# Mutating a nanobody against an ECF sigma factor

The target is the bacterial RNA polymerase sigma-24 subunit, ECF subfamily.

Target sequence: MDLRTKHTELVRRAIKQDEAAFEQLILLHNEQLYRTAYVYVKNEQDALDVVQETVYKAFISIGQVKEPKYFVTWLTKILIRNCYRVLNQQTAVADLIEQIPVKESSREEHLDLIDALSHLRKEYRDVLVLFYFHDVPMKEIASFIGITLNTVKTYLRRGREELKKQLGGLDYVEARSSKGV

Starting nanobody (the binder, numbered sequentially): QVQLVESGGGLVQTGDSLRLSCAASGRTSSIYSMGWFRQAPGKERELVAAISVRTGVTYYADFAKGRFTISRDNAKNMLYLRMSSLKPEDTAVYYCAASTRRIFGVIESTYSYWGQGTQVTVSS

Predicted complex (target, then binder):
């Protein structure tokens, strides 16, 4: 069965307040929502809290989604907004050096991808996350951020270049840039 | 607090079926998701299947699809895993787990309550 057709059908049902369809949709996105949240807040419990609030806000607001094809972008907007709210709270309360947990990571000597992403400018980080983690089309990224398509392309290029410097090589960035887009 | 006790493990042969049970007690009204995890010797623990208490929506790992069925008896606070067409690679300690977070728990870190585990061994 075509997974994209199933996803679109679940979105349509969730827009009409089908709770089981909504939970199945979130099930498809849970892992990526959590990984994205962790990039921003670098704390397991805060990341779970961000995902929980994101799911709650999405549940009460999914009727706002005009067409199923915008669901992923719409959900990711809520997620990133919640990430920045929590990140700003962490910054205001603590002057700490964060230690990033390393699970099943390679034994490489350079910075972890999550740490590298967290050090990027907001604009580069957001564009890279939307494009590579959530497969948001560049046109929708442009609309979400309020910039031109050409600026999205520039931010992706600059973001990849900065990641390359942070990671000491091409291992992570080239592999991801070859996903066919 | 929530307490979980598994049962139903044992030694079976390739192709056999087995049903695992998990009794939940304590503050069970706070449970949002329940799931089965397994850990084979020398391997990391992995999700087998999960169920949403509120909606009954289920999730299955790829290796479990078509062979395993998760179900819950709300009245008895029991979670079940029916396993069929068992293979030697299904040999593991199976854990019952519960989450009180208000997200459907397919990520291991959402689960705060764990049983002691029950051994399932599938011989050739």
């Amino acid at each position: 069965m075509d997974l994209r057709t199933k996803h679109t059908e679940l979105v349509r049902r969730a827009i009409k307040q089908d709770e089981a369809a909504f939970e199945q949709l979130i099930l498809l996105h849970n892992e990526q929502l959590y990984r994205t949240a962790y990039v921003y807040v670098k704390n397991e419990q805060d990341a779970l809290d961000v995902v929980q609030e994101t799911v709650y806000k999405a549940f009460i607001s999914i009727g706002q989604v005009k067409e199923p094809k915008y669901f992923v972008t719409w959900l990711t907007k809520i997620l990133i907004r919640n990430c920045y709210r929590v990140l700003n709270q962490q910054t205001a309360v603590a002057d700490l050096i964060e230690q990033i947990p390393v699970k099943e990571s390679s034994r490489e000597e350079h910075l972890d991808l999550i740490d590298a992403l967290s050090h990027l400018r907001k604009e580069y980080r957001d564009v890279l996350v939307l494009f590579y983690f959530h497969d948001v089309p560049m046109k929708e990224i442009a609309s979400f951020i309020g910039i031109t398509l050409n600026t999205v392309k520039t931010y992706l290029r600059r973001g990849r270049e900065e990641l390359k410097k942070q990671l000491g090589g091409l291992d992570y960035v080239e592999a991801r840039s070859s996903k066919g887009v | 607090q929530v307490q979980l006790v598994e049962s139903g493990g044992g030694l079976v042969q390739t192709g056999d079926s087995l049903r695992l049970s998990c009794a939940a007690s304590g503050r069970t009204s706070s449970i949002y998701s329940m799931g089965w995890f397994r850990q084979a010797p020398g391997k990391e623990r992995e999700l087998v299947a999960a169920i949403s208490v509120r909606t009954g929506v289920t999730y299955y790992a790829d290796f479990a699809k078509g062979r395993f069925t998760i179900s819950r008896d709300n009245a008895k606070n029991m979670l079940y895993l029916r396993m069929s067409s068992l293979k030697p690679e299904d040999t593991a300690v199976y854990y019952c787990a519960a989450s009180t977070r208000r997200i459907f728990g397919v990520i291991e870190s959402t689960y705060s309550y764990w049983g002691q585990g029950t051994q399932v061994t599938v011989s050739s």

All structures and binding outcomes here come from computational prediction, not measurement.

## The acidic patch and the Gln52 helix

Step 1. Binder Arg54, in CDR2, forms salt bridges with target Glu19 and Glu23. What happens on mutating arginine 54 to histidine?

Result: The mutation is predicted to be neutral, so the starting design remains the running best. Histidine hydrogen-bonds to and rests against Glu19, apparently an adequate substitute for the salt bridges.

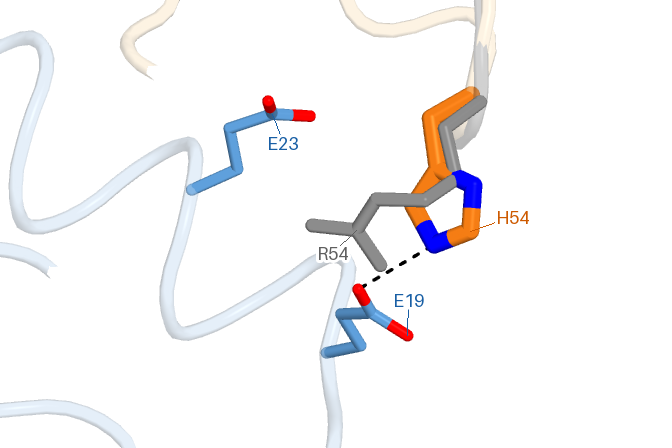
Arginine 54 to histidine beside Glu19 and Glu23, with the old side chain gray, the new orange and target residues blue. In every panel, a dashed line is a polar contact in that particular model; only those that persist from model to model count as bonds in the text.

Step 2. Binder Val57 (CDR2) lies against target Ala20 and Gln24, while Arg102 (CDR3) contacts target Gln52, including a backbone hydrogen bond. What follows from valine 57 to serine plus arginine 102 to glycine?

Result: The pair is predicted to diminish binding sharply and is discarded. No reliable pose emerges. Lost nonpolar contact or a floppier CDR3 could be responsible.

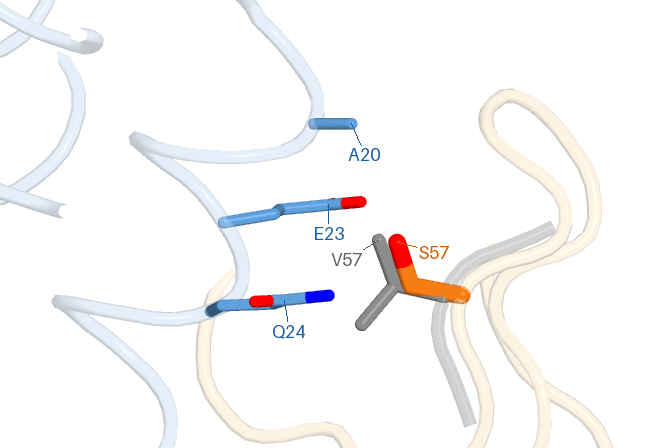
Valine 57 to serine, overlaid on the earlier pose, near target Ala20, Glu23 and Gln24.

Step 3. In CDR3, Arg101 hydrogen-bonds to target Gln45, touches Leu48 and pairs with Asp49; Ile103 covers target Val51, Gln52 and Val55. What about arginine 101 to lysine with isoleucine 103 to serine?

Result: This is computed to be highly unfavorable and is dropped. The binder cannot be placed with confidence. Lysine keeps the charge but offers fewer hydrogen bonds, and serine probably leaves the valines exposed.

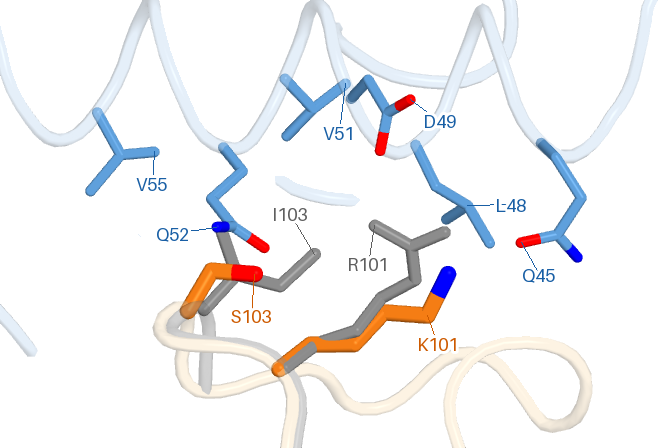
Arginine 101 to lysine and isoleucine 103 to serine, overlaid on the earlier pose, near target Asp49, Val51 and Val55.

Step 4. Binder Tyr32, in CDR1, hydrogen-bonds to target Glu23. What is the effect of tyrosine 32 to histidine?

Result: The effect is predicted to be neutral, and the running best stands. Histidine makes no lasting target contact, suggesting that this bond is dispensable.

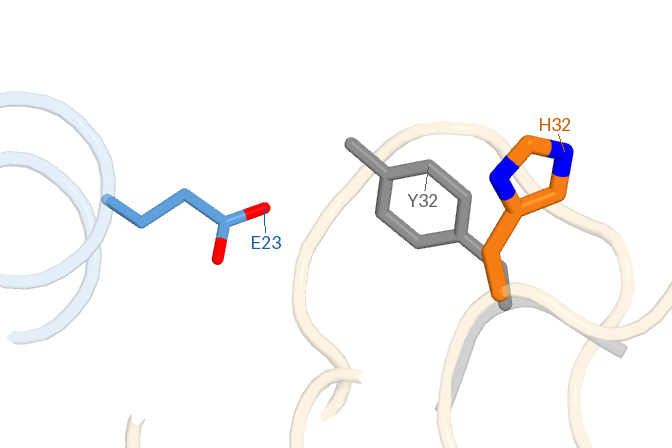
Tyrosine 32 to histidine near target Glu23.

## Along CDR3

Step 5. Binder Thr110 only grazes target Leu48. How does threonine 110 to isoleucine fare?

Result: It is predicted to be beneficial and becomes the running best. Isoleucine also just grazes Leu48, while binder Ile103 and Val106 lose their packing against target Val55 and Leu27, respectively. The contacts do not explain the gain.

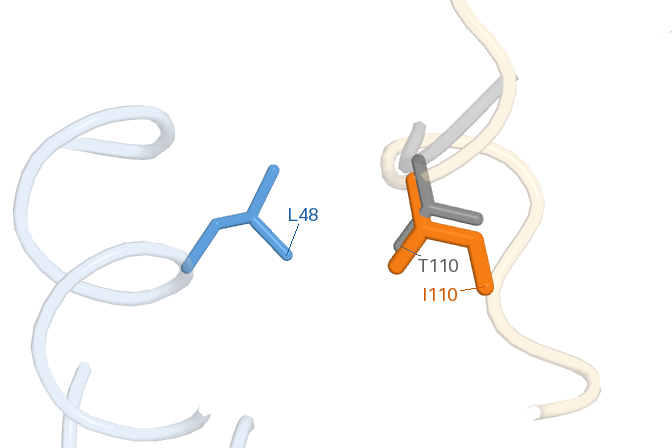
Threonine 110 to isoleucine near target Leu48.

Step 6. Binder Tyr32 bonds to target Glu23, and Arg102 now only brushes target Gln52 and Val55. What comes of tyrosine 32 to arginine with arginine 102 to methionine?

Result: The combination is predicted to be deleterious and is set aside. Arg32 finds no steady partner, while Met102 settles against target Val55 and Tyr56. Added contact evidently does not guarantee improvement.

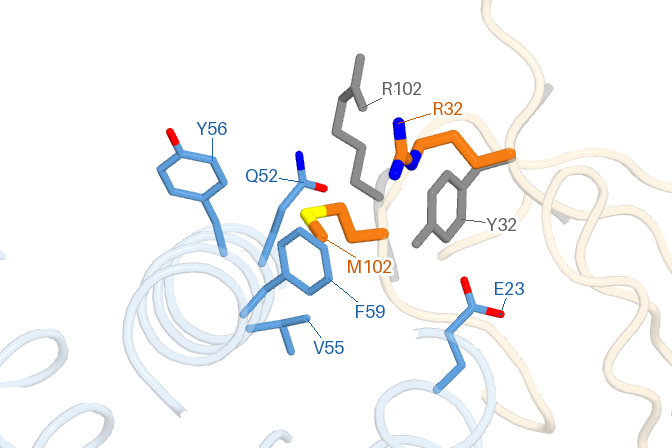
Tyrosine 32 to arginine and arginine 102 to methionine, with target Glu23, Val55 and Tyr56.

Step 7. Binder Arg102 skims target Gln52 and Val55; Ile107 rests on target Glu31 and Tyr34. What about arginine 102 to phenylalanine plus isoleucine 107 to threonine?

Result: Binding is predicted to diminish greatly, and neither mutation is kept. There is no trustworthy pose. Smaller, polar threonine may cover Tyr34 poorly, or phenylalanine may not fit.

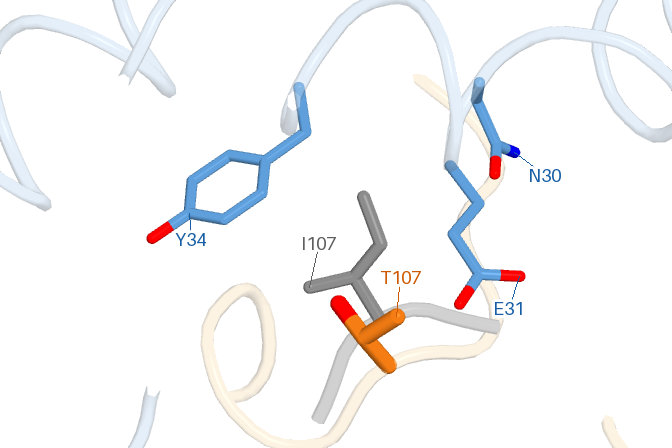
Isoleucine 107 to threonine, overlaid on the earlier pose, near target Asn30, Glu31 and Tyr34.

Step 8. Binder Phe104 lies on target Leu27, its backbone bonded to Asn30; Glu108 barely reaches target Arg107. How do phenylalanine 104 to leucine and glutamate 108 to proline perform?

Result: They are computed to be unfavorable and are dropped. Leu104 preserves both interactions, and Pro108 has no stable target contact. Leucine's smaller surface or proline's rigid backbone might account for the decline.

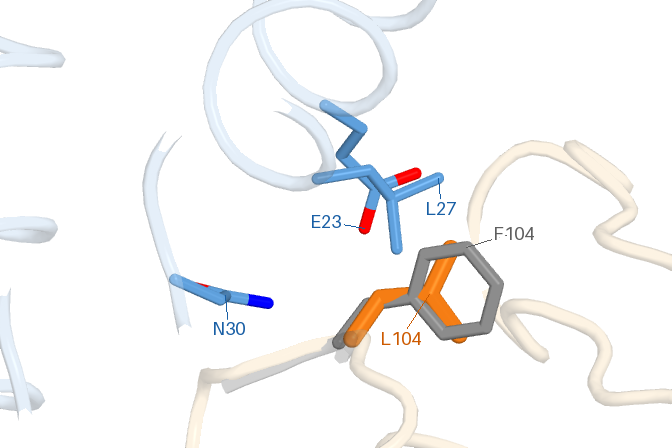
Phenylalanine 104 to leucine near target Glu23, Leu27 and Asn30.

## Around Glu19 and neighboring surfaces

Step 9. Binder Thr55 (CDR2) nestles against target Glu19, Ala20 and Glu23, hydrogen-bonding to the last. Phe104 meets target Leu27 and Asn30. What follows from threonine 55 to arginine with phenylalanine 104 to tyrosine?

Result: The pair is predicted to be strongly deleterious and is discarded. Its pose is unresolved. Arginine may crowd a snug site, or tyrosine's hydroxyl may lack a partner.

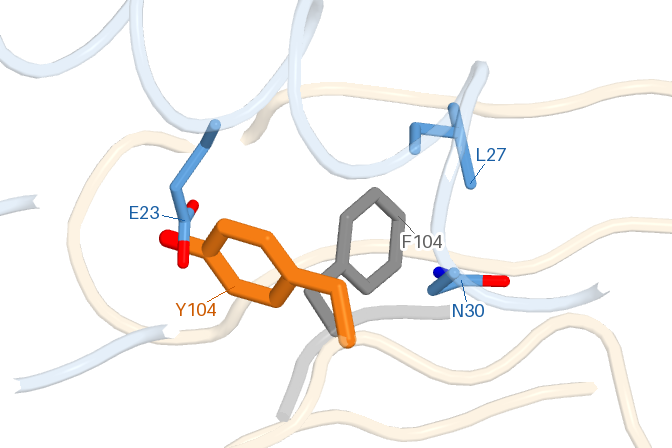
Phenylalanine 104 to tyrosine, overlaid on the earlier pose, near target Glu23, Leu27 and Asn30.

Step 10. Binder Arg54 forms a salt bridge with target Glu19. What does arginine 54 to aspartate do?

Result: This single mutation is computed to be very unfavorable and is rejected. No dependable pose is found. Since histidine is tolerated, repulsion from the acidic patch is a likelier cause than simply losing the salt bridge.

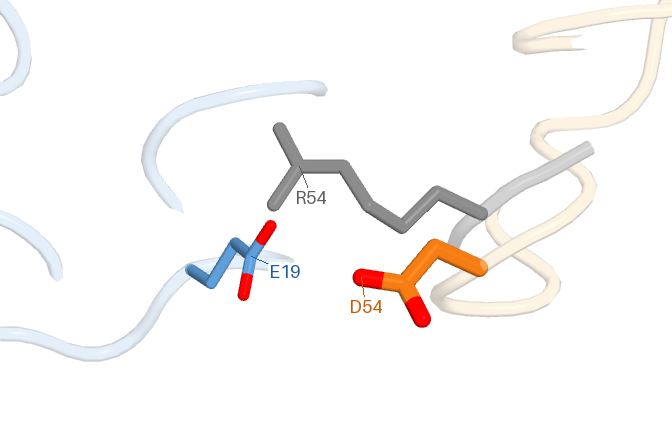
Arginine 54 to aspartate, with target Glu19.

Step 11. Binder Thr55 sits against target Glu19, Ala20 and Glu23, while Gly105 (CDR3) skirts target Leu27 and Asn30. What about threonine 55 to arginine with glycine 105 to leucine?

Result: A large loss of binding is predicted, so the running best stays. Arg55 pairs with Glu19, and Leu105 touches target Asn30 and Val51, but the pose shifts. Binder Ile103 regains target Val55, while Tyr32 and Ser52 lose their bonds to Glu23 and Val57 leaves Ala20. The added bulk probably displaces the binder.

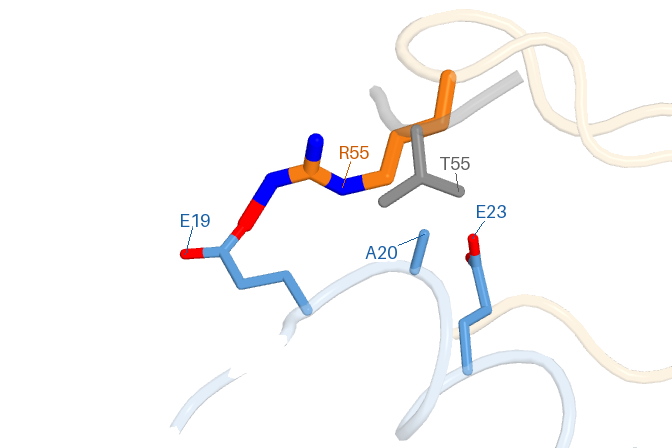
Threonine 55 to arginine near target Glu19, Ala20 and Glu23.

Step 12. Binder Arg54 pairs with target Glu19; Ser109 (CDR3) hydrogen-bonds to target Glu44 and touches Leu48. How does arginine 54 to histidine fare alongside serine 109 to valine?

Result: Together they are predicted to boost binding, and both join Ile110 in the running best. His54 hydrogen-bonds to Glu19, and Val109 fits against target Tyr34, Glu44, Leu48 and Arg107. Histidine alone was neutral earlier, which points to valine's broader packing, although valine is never tested alone.

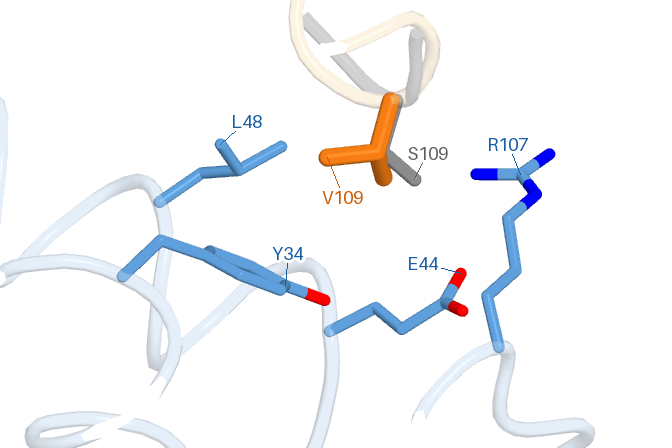
Serine 109 to valine among target Tyr34, Glu44, Leu48 and Arg107.

## CDR3 near Val51 and Leu27

Step 13. Binder His54 bonds to target Glu19, and Ile103 contacts target Val51 and Gln52. What results from histidine 54 to arginine plus isoleucine 103 to tyrosine?

Result: The pair is computed to be favorable and is carried forward. The Glu19 salt bridge returns, and Tyr103 also reaches target Val55. Target Asn30 trades its backbone hydrogen bond from binder Phe104 to Val106 and gains contact with Ile107, while Tyr32 releases target Glu23. The ring plausibly covers the valines better, though arginine may contribute.

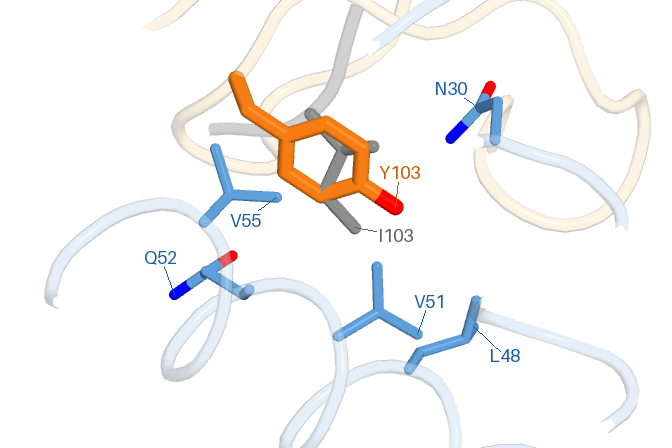
Isoleucine 103 to tyrosine near target Val51, Gln52 and Val55.

Step 14. Binder Gly105 lightly touches target Leu27 and Asn30. What does glycine 105 to leucine do alone?

Result: It is predicted to be deleterious and is not kept. Leucine takes over target Val51, while binder Tyr103 leaves it for target Tyr56. The loop seems to need glycine's small size or flexibility.

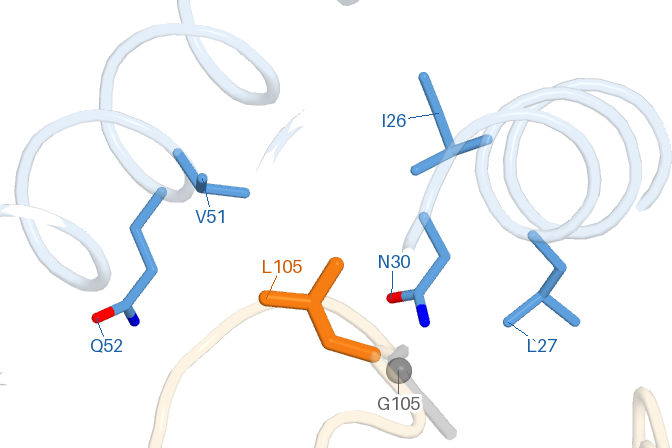
Glycine 105 to leucine near target Leu27, Asn30 and Val51.

Step 15. Binder Tyr103 covers target Val51, Gln52 and Val55, and Phe104 lies on target Glu23 and Leu27. What about tyrosine 103 to asparagine with phenylalanine 104 to leucine?

Result: This is computed to be severely unfavorable and is dropped. No convincing pose forms, perhaps because removing both rings strips away much of the hydrophobic contact.

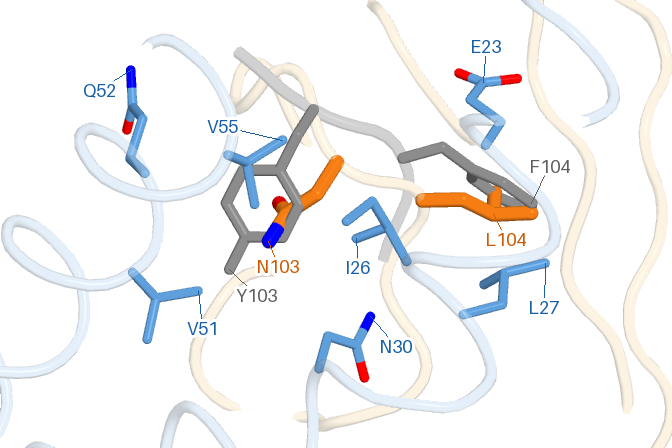
Tyrosine 103 to asparagine and phenylalanine 104 to leucine, with target Leu27, Val51 and Val55.

Step 16. Binder Arg102 contacts target Gln52, again with a backbone hydrogen bond; Gly105 skirts target Leu27 and Asn30. How do arginine 102 to tyrosine and glycine 105 to leucine fare?

Result: They are predicted to diminish binding greatly and are discarded. Tyr102 gives up Gln52 and only brushes target Tyr56 and Phe59, while Leu105 touches Asn30. The decline exceeds that for leucine alone, suggesting that tyrosine adds to it.

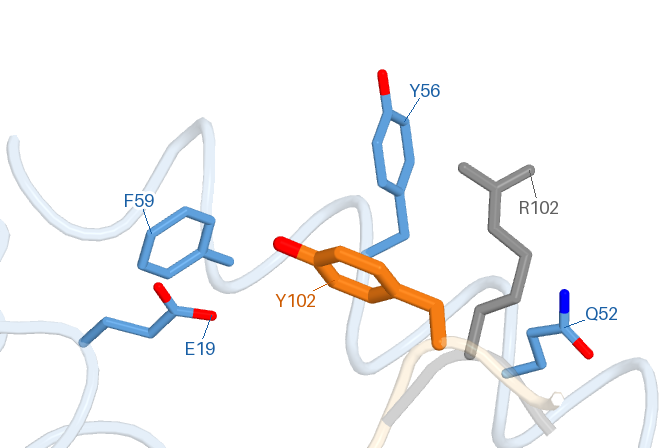
Arginine 102 to tyrosine, with target Gln52, Tyr56 and Phe59.

## The whole interface

The overall best comes from step 13 and carries isoleucine 103 to tyrosine, serine 109 to valine and threonine 110 to isoleucine. It is predicted to bind far better than the starting design, with moderate confidence in the modelled interface.

Final sequence: QVQLVESGGGLVQTGDSLRLSCAASGRTSSIYSMGWFRQAPGKERELVAAISVRTGVTYYADFAKGRFTISRDNAKNMLYLRMSSLKPEDTAVYYCAASTRRYFGVIEVIYSYWGQGTQVTVSS

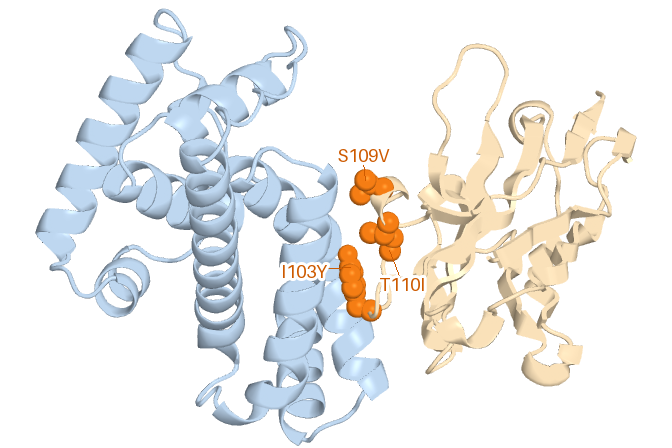
The final complex, with the target pale blue, the binder pale orange and side chains that differ from the start as orange spheres.

At target Glu19 and Glu23, the predictions favor arginine or histidine at binder position 54, with compact hydrogen-bonding Ser52 and Thr55 nearby. Binder Val57 and Tyr59 cover target Ala20, Gln24 and Leu27, while the Tyr32 hydrogen bond appears optional.

In CDR3, they favor hydrophobic coverage: Tyr103 on target Val51 and Val55, Phe104 and Val106 on Leu27, Ile107 on Tyr34, and Val109 on Tyr34 and Leu48. Ile110 helps for unclear reasons. Binder Arg101 and Arg102 supply polar links to target Gln45, Asp49 and Gln52.

The predictions most clearly argue against aspartate at binder position 54 and leucine at 105. Arginine at 55, small polar residues at 57, 103 or 107, and replacements at 101, 102 or 104 also warrant caution, although these appear only in paired mutations.